# Side-chain substitutions in a minibinder against Arabidopsis HEME1

The target is chloroplastic uroporphyrinogen decarboxylase 1 (HEME1) from Arabidopsis thaliana.

Target sequence: SSSSSDPLLVKAAKGQAISRPPAWMMRQAGRYMAVYQKLAKKHPSFRERSENTDLIVEISLQPWQAFRPDGVIIFSDILTPLPAFGVPFDIEEVKGPVIQSPIRTEEDMKRLHPIDFEKLQFVGDSLKILRREVGEHAAVLGFVGAPWTIATYIVEGGTTRTYTVIKNMCHTAPDVLRALLSHLTKAITEYVVYQVEHGAHCIQIFDSWGGQLTPEMWERWSKPYIEEIIHAVKKRCPDTPIVFYINGNGGLLERMKGTGADVIGLDWTVDMADGRRRLGSEVSVQGNVDPAYLFSPLPALTEEIERVVKCAGPKGHILNLGHGVLVGTPEEAVAHFFETARNLDYQTLFQNHVPAEKAEPELVV

Starting binder sequence: SDLTQRLEELLQRFWQLVEEIERLMEEGVSPEEIQRLLDEIEKLFEELENIASQLGDPDLAEDILALFYYIMETLEKLQSQL

The two are predicted to dock like this:
Amino acid sequence: SSSSSDPLLVKAAKGQAISRPPAWMMRQAGRYMAVYQKLAKKHPSFRERSENTDLIVEISLQPWQAFRPDGVIIFSDILTPLPAFGVPFDIEEVKGPVIQSPIRTEEDMKRLHPIDFEKLQFVGDSLKILRREVGEHAAVLGFVGAPWTIATYIVEGGTTRTYTVIKNMCHTAPDVLRALLSHLTKAITEYVVYQVEHGAHCIQIFDSWGGQLTPEMWERWSKPYIEEIIHAVKKRCPDTPIVFYINGNGGLLERMKGTGADVIGLDWTVDMADGRRRLGSEVSVQGNVDPAYLFSPLPALTEEIERVVKCAGPKGHILNLGHGVLVGTPEEAVAHFFETARNLDYQTLFQNHVPAEKAEPELVV
Amino acid sequence: SDLTQRLEELLQRFWQLVEEIERLMEEGVSPEEIQRLLDEIEKLFEELENIASQLGDPDLAEDILALFYYIMETLEKLQSQL
């Protein structure tokens, strides 16, 4: 057995020579799958599905069983750790997450406490099971929300399209917001390490709402906290790659590189050739097929996958969508995406290497 | 059911709007067309959110939010041409 080898996705994240890009999809488990819909009818509570170990594992493995992605991400939510450090929330059928006691003042801050992993045992247990089940064949992926993104929920009290309360707070109560972001930074750092210690090979940091800030404001209110998390995690978990993604990140790429992340996830609105040029060769990229191509004829999807892979180059690329899978996506298109990725061969695609002498190729770089 | 059928119709309309935005990226767009698209997106998502409420399905609510951000990013890309 060669079980001591890093998974393909980890090798790609570290920029090592490999024969094809690893692939996985953001939101690869979800309502687009009939098997998920059947499970969700049987267990209609989202909190139960995301907080019960058996259900988390079953859901996380559904895309593995169907498509064999190179990464298996734990089924979870960026808000999952909130009750563990003093921010309870409910999931309402119409509004989604609701934080009934938002944090907006120094007095509100007194409710926060250090993260309590006794409230998060289902995460650790699920990661251990996933590592055992697929870790010989795929990377187990953990994830967190970045401090700015988590703060938008905590300050706004739930989901919003405008972000007006937290944006005002940047100007009217900056010291309180900085204190909140600093608390979140510490809690998220510990939560990342917890996931690594319980089986994650790689951690995804999602600053989903970072694109709601101008680049200058993002450097003030998000970047320093992400830098602190990455620095601390790299000291404690030096072998674990960190992927960093922002929705709508075209104007932020060079600034994102400055966080020290090993991999920058590209949004679908960025041309991969341009993104690669802007980021340079010292950092890896993840992405960035437009999820709309999953609704295209399969030959068009193949062509776009190949175009993106050619633009990303033969090192440091984790193939993904540049957005989460959209509801209504045909399962057949997702299967085709993964089959296409598995059948790629960098030597053939780039024609930049002398023929290998072995019958089944490992490419000589 | 009537709600499920209506949901499918609205999702079809969503993709029609995405396709229209993509065509306008190639052809050029006016501020009036941008405002029309914004108005149609708001109406579409009001109906989608109402259907999610009536079905009582929080997974669907999250999916609708993801669709909203996707189409708004598509529209912002179009707006950048002005």

All structures and effects on binding here are computed predictions, not measurements.

## Variant 1

What is the predicted effect of E49F and D57N on binding?

Result: Neutral. The starting design remains the parent sequence.

On binder helix 2, Phe49 rests against target Arg161, where glutamate forms a salt bridge. In the following loop, Asn57 gives up aspartate's salt bridge to target Arg31 and only grazes the surface. New contacts from binder helix 1 to target Arg31 and Val327 may offset the lost charge pairs.

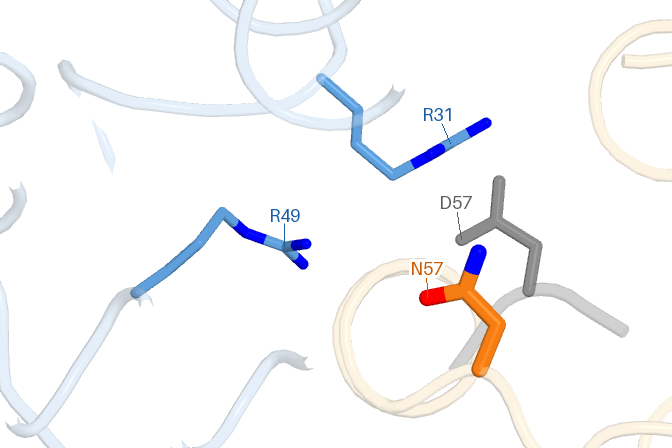
D57N near target Arg31 and Arg49, with the old side chain gray, the new one orange and target residues blue. Throughout, dashed lines are the polar contacts of just the one model drawn; a bond that most other predictions lack is treated as absent in the text.

## Variant 2

Are D59T and L67V likely to reinforce the interaction?

Result: No, predicted binding is probably undermined. Neither is kept.

On binder helix 3, Asp59 hydrogen-bonds to target Tyr36 and pairs with target Arg49. Threonine retains the hydrogen bond but has no charge for the salt bridge. Binder Leu67 lies against target Leu326 and Val327, whereas the shorter valine scarcely reaches Val327. Either loss could matter, and the binder also shifts on the target.

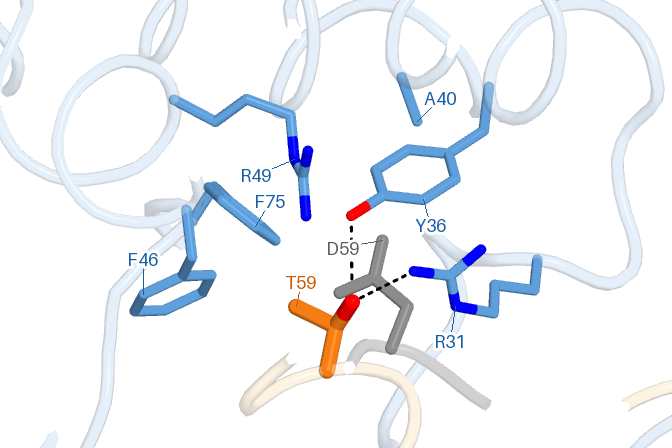
D59T among target Arg31, Tyr36, Phe46, Arg49 and Phe75.

## Variant 3

What is the call on S53T with D59E: keep, cut, or indifferent?

Result: Keep; predicted binding improves. Both enter the parent sequence.

Thr53, on binder helix 2, touches target Val94 just as serine does. Binder Glu59 preserves aspartate's contacts with target Arg31, Tyr36, Phe46 and Arg49. Nearby, binder Glu62 gains a hydrogen bond to target Thr159 and escapes the like charge of target Asp77. That adjustment may help, but the substituted residues' own contacts do not explain the gain.

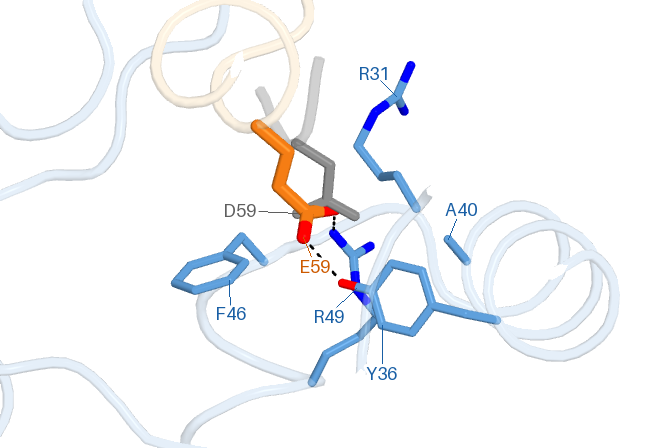
D59E among target Arg31, Tyr36, Phe46 and Arg49.

## Variant 4

What is the expected effect of E73F on binding?

Result: Positive. E73F is carried forward.

Glu73, on binder helix 3, hydrogen-bonds to the backbone of target Gly248 but sits close to another acid, target Asp267. Phenylalanine removes that repulsion and settles against target Asn247, Gly248 and Trp268, suggesting that this patch prefers an uncharged ring. Binder Thr74 and Lys77 also gain hydrogen bonds, to target Trp268 and the Thr269 backbone respectively.

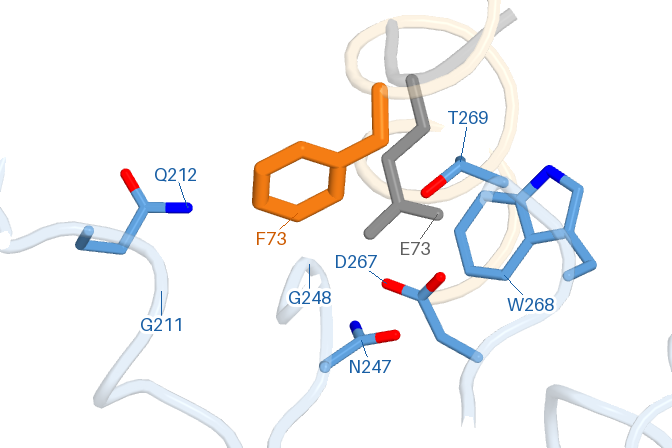
E73F beside target Asn247, Gly248, Asp267 and Trp268.

## Variant 5

Is E22I likely to reinforce the interaction?

Result: No, it is predicted to weaken it. The parent sequence stands.

Glu22, on binder helix 1, lies near the like-charged target Asp290. Isoleucine removes the charge but finds no lasting contact. Elsewhere, binder Asp63 loses a salt bridge to target Arg31. Such indirect changes may contribute, since the local contacts do not explain the decline.

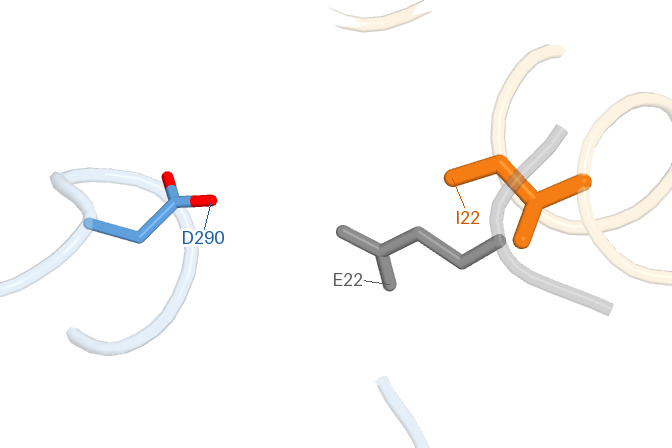
E22I with target Asp290.

## Variant 6

Keep, cut, or indifferent: where does K77T fall?

Result: Indifferent; modelled binding is flat. The binder retains Lys77.

Near the end of binder helix 3, lysine lies against target Thr269 and hydrogen-bonds to its backbone. The shorter threonine only brushes that residue, so the bond appears to contribute little.

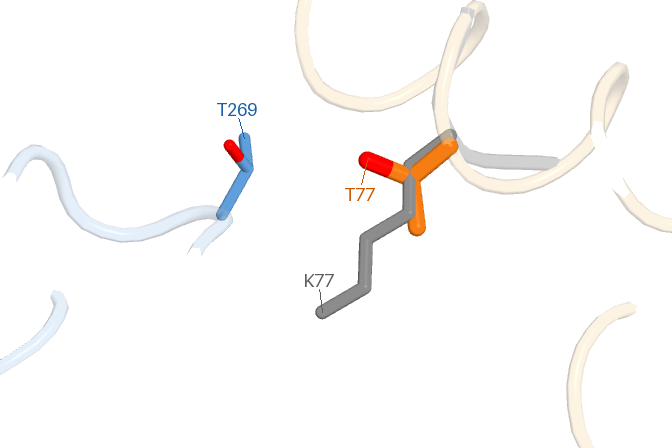
K77T with target Thr269.

## Variant 7

How does E22F affect predicted binding?

Result: Neutral. The substitution is not kept.

Binder Phe22 replaces the acid near target Asp290 with a ring touching target Ala292. Binder Glu62 also gains a salt bridge to target Arg27, while binder Tyr69 loses packing against target Tyr163. Removing the like charge and adding a small nonpolar contact is apparently not enough.

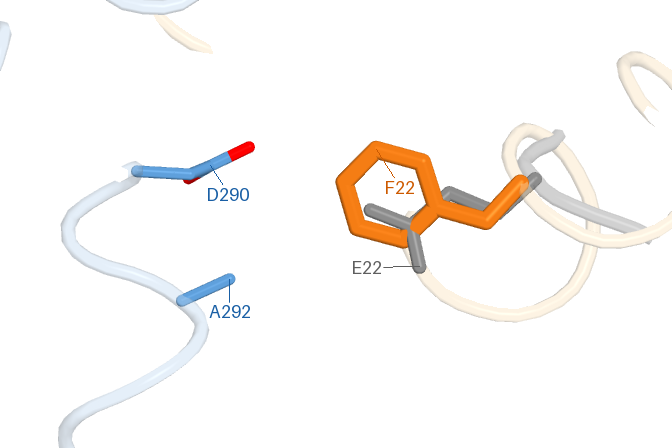
E22F near target Asp290 and Ala292.

## Variant 8

Is the interaction likely to be reinforced by E22Y?

Result: Yes, slightly, according to the prediction. E22Y joins the parent sequence.

Binder Tyr22 turns an encounter between like charges into a hydrogen bond with target Asp290. The salt bridge from binder Glu62 to target Arg27 appears too, as it does with phenylalanine. The hydroxyl, which alone distinguishes the two rings, is therefore the likely source of the small advantage.

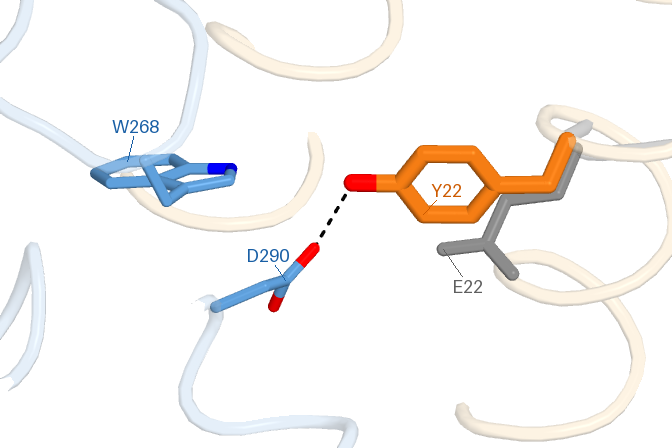
E22Y near target Trp268 and Asp290.

## Variant 9

What is the call on W15Y, E59Q and F68D together: keep, cut, or indifferent?

Result: Cut; predicted binding worsens greatly.

Binder Gln59 has glutamate's size without its charge. It loses the links to target Arg49 and Tyr36 and bonds to the backbone of target Ser76 instead. On binder helix 1, Tyr15 trades tryptophan's contact with target Ala292 for a hydrogen bond to the target Val327 backbone. On binder helix 3, Asp68 keeps phenylalanine's contact with target Arg161 and adds a salt bridge. Losing the acid at 59 is a plausible cause, though it is not tested alone.

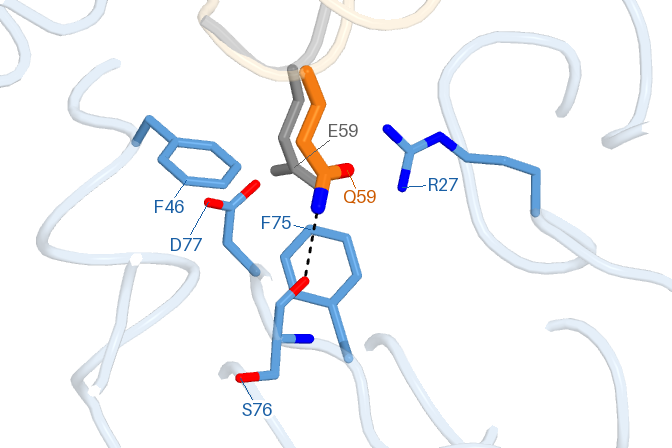
E59Q near target Arg27, Phe46, Phe75 and Ser76, with the old binder laid onto the new pose.

## Variant 10

What is the computed effect of A66Q, Y69M and T74L on binding?

Result: Negative. None is carried forward.

All three sit on binder helix 3. Gln66 hydrogen-bonds to target His323, which alanine only skims. Met69 stays against target Trp209 and reaches Asn247, but lacks tyrosine's hydrogen bonds to target Tyr163 and the Thr160 backbone. Leu74 replaces threonine's hydrogen bond to target Trp268 with nonpolar contact. The cost cannot be assigned to any single substitution.

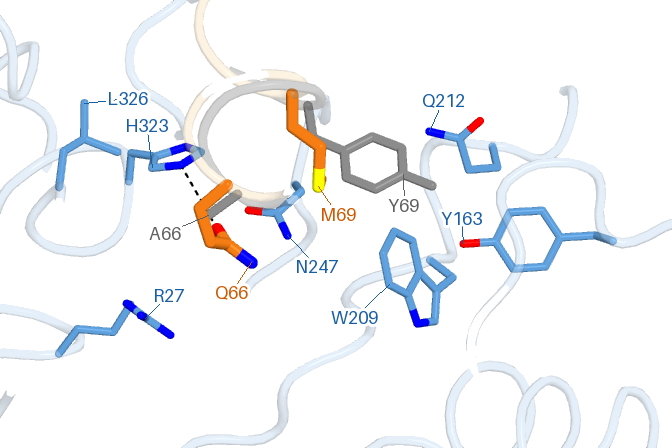
Y69M and A66Q among target Tyr163, Trp209, Asn247 and His323.

## Variant 11

Are E59W, D63W and Y69Q likely to reinforce the interaction?

Result: No, they are predicted to undermine it severely. The parent sequence is unchanged.

Binder Trp59 lies against target Phe46 and Phe75, without glutamate's bonds to target Tyr36 and Arg49. One helical turn along, binder Trp63 spreads over target Gly30, Arg31, Leu326 and Val327 but forfeits aspartate's salt bridge to Arg31. Binder Gln69 retains only the contact with target Trp209. Bulky rings seem to be poor replacements for acids facing arginines, although the third substitution may share the blame.

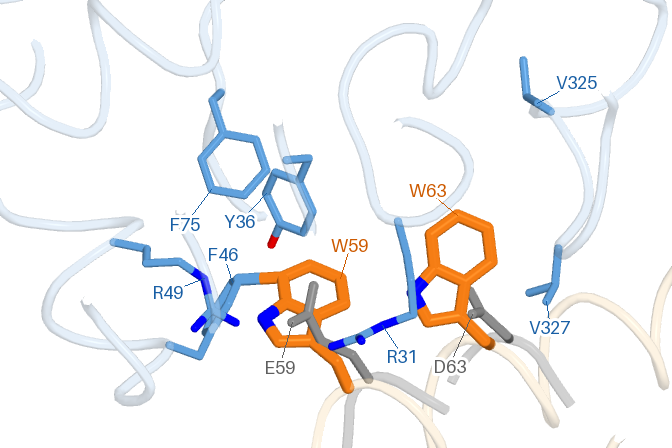
E59W and D63W among target Arg31, Tyr36, Phe46, Arg49 and Val327.

## Variant 12

Keep, cut, or indifferent: how do L67Y and Y69L fare?

Result: Keep; modelled binding improves slightly. Both enter the parent sequence.

Binder Tyr67 covers target Leu326 and Val327, as leucine does. Binder Leu69 gives up the hydrogen bonds to target Thr160 and Tyr163 and nestles against target Trp209, Gln212 and Asn247. Those bonds thus appear dispensable here, perhaps because nonpolar packing replaces them. Either substitution could supply the gain.

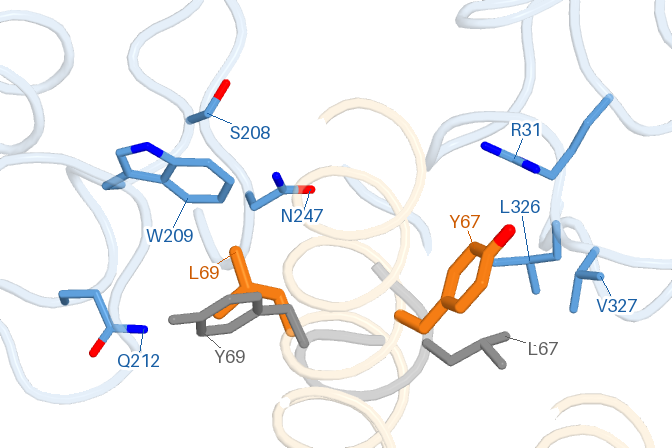
Y69L and L67Y among target Trp209, Gln212, Asn247, Leu326 and Val327.

## Variant 13

What effect on binding is expected from L69D with F73S?

Result: Negative. Neither is kept.

Binder Asp69 still meets target Trp209 and Asn247 but loses Gln212, and it places a charge beside an aromatic ring. Binder Ser73 touches target Trp268 but no longer reaches Gly248. Reduced nonpolar contact and the cost of stripping water from an acid are both plausible explanations.

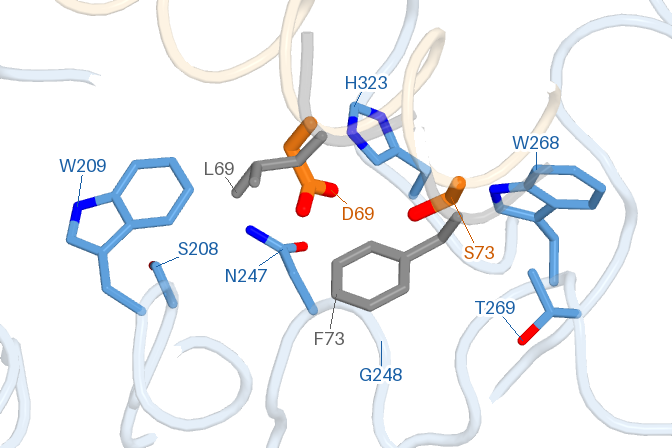
L69D and F73S among target Trp209, Asn247, Gly248 and Trp268.

## Variant 14

Is W15N likely to reinforce the interaction?

Result: No, predicted binding is left about as it is. The binder retains Trp15.

Asparagine preserves tryptophan's contact with target Phe295 and its hydrogen bond to the target Val327 backbone. It loses target Leu326, which binder Phe14 now touches instead. That compensation may explain why a much smaller side chain is tolerated.

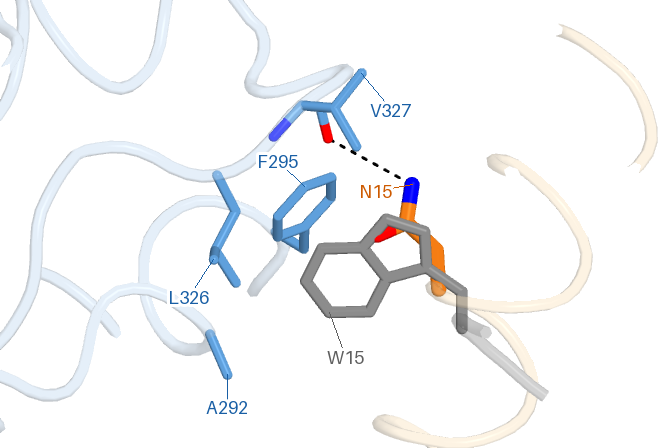
W15N near target Ala292, Phe295, Leu326 and Val327.

## Which design ranks highest?

Variant 12 is the overall best, carrying E22Y, S53T, D59E, L67Y, Y69L and E73F. Its predicted binding is far better than the starting design's, and its interface is modelled with confidence.

Final binder sequence: SDLTQRLEELLQRFWQLVEEIYRLMEEGVSPEEIQRLLDEIEKLFEELENIATQLGDPELAEDILAYFLYIMFTLEKLQSQL

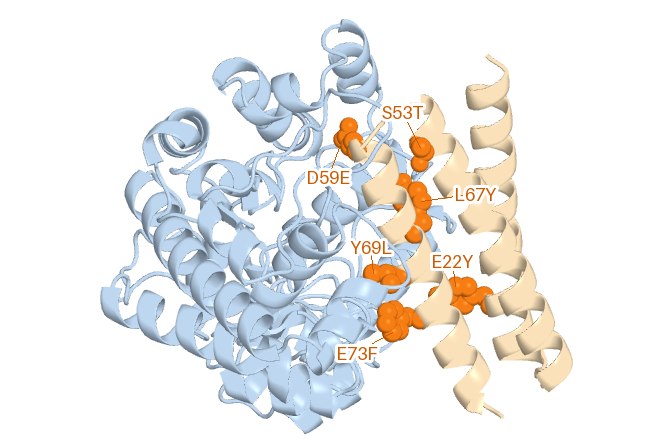
The final complex, with the target pale blue, the binder pale orange and side chains that differ from the start as orange spheres.

## What does this target want from a binder?

The predictions favor an interface carried by binder helix 3, acidic at its beginning and largely nonpolar farther along. Binder Glu59 and Asp63 meet the target's cluster of Arg27, Arg31 and Arg49. Binder Leu65 and Leu69 cover target Trp209, while binder Tyr67 covers target Leu326 and Val327. Aromatic rings at binder positions 70 and 73 lie against target Trp268, and Phe73 has the clearest individual support.

On the flanking helices, the predictions slightly favor a tyrosine at binder position 22 that hydrogen-bonds to target Asp290. Binder Glu42 and Glu49 pair with target Arg161, though the latter seems replaceable. Binder positions 15 and 77 tolerate the smaller polar residues tried.

The predictions disfavor an acid at binder position 73, beside target Asp267, and isoleucine at binder position 22. They also count against combinations that remove the binder's acid at 59 or put small polar side chains at both 69 and 73.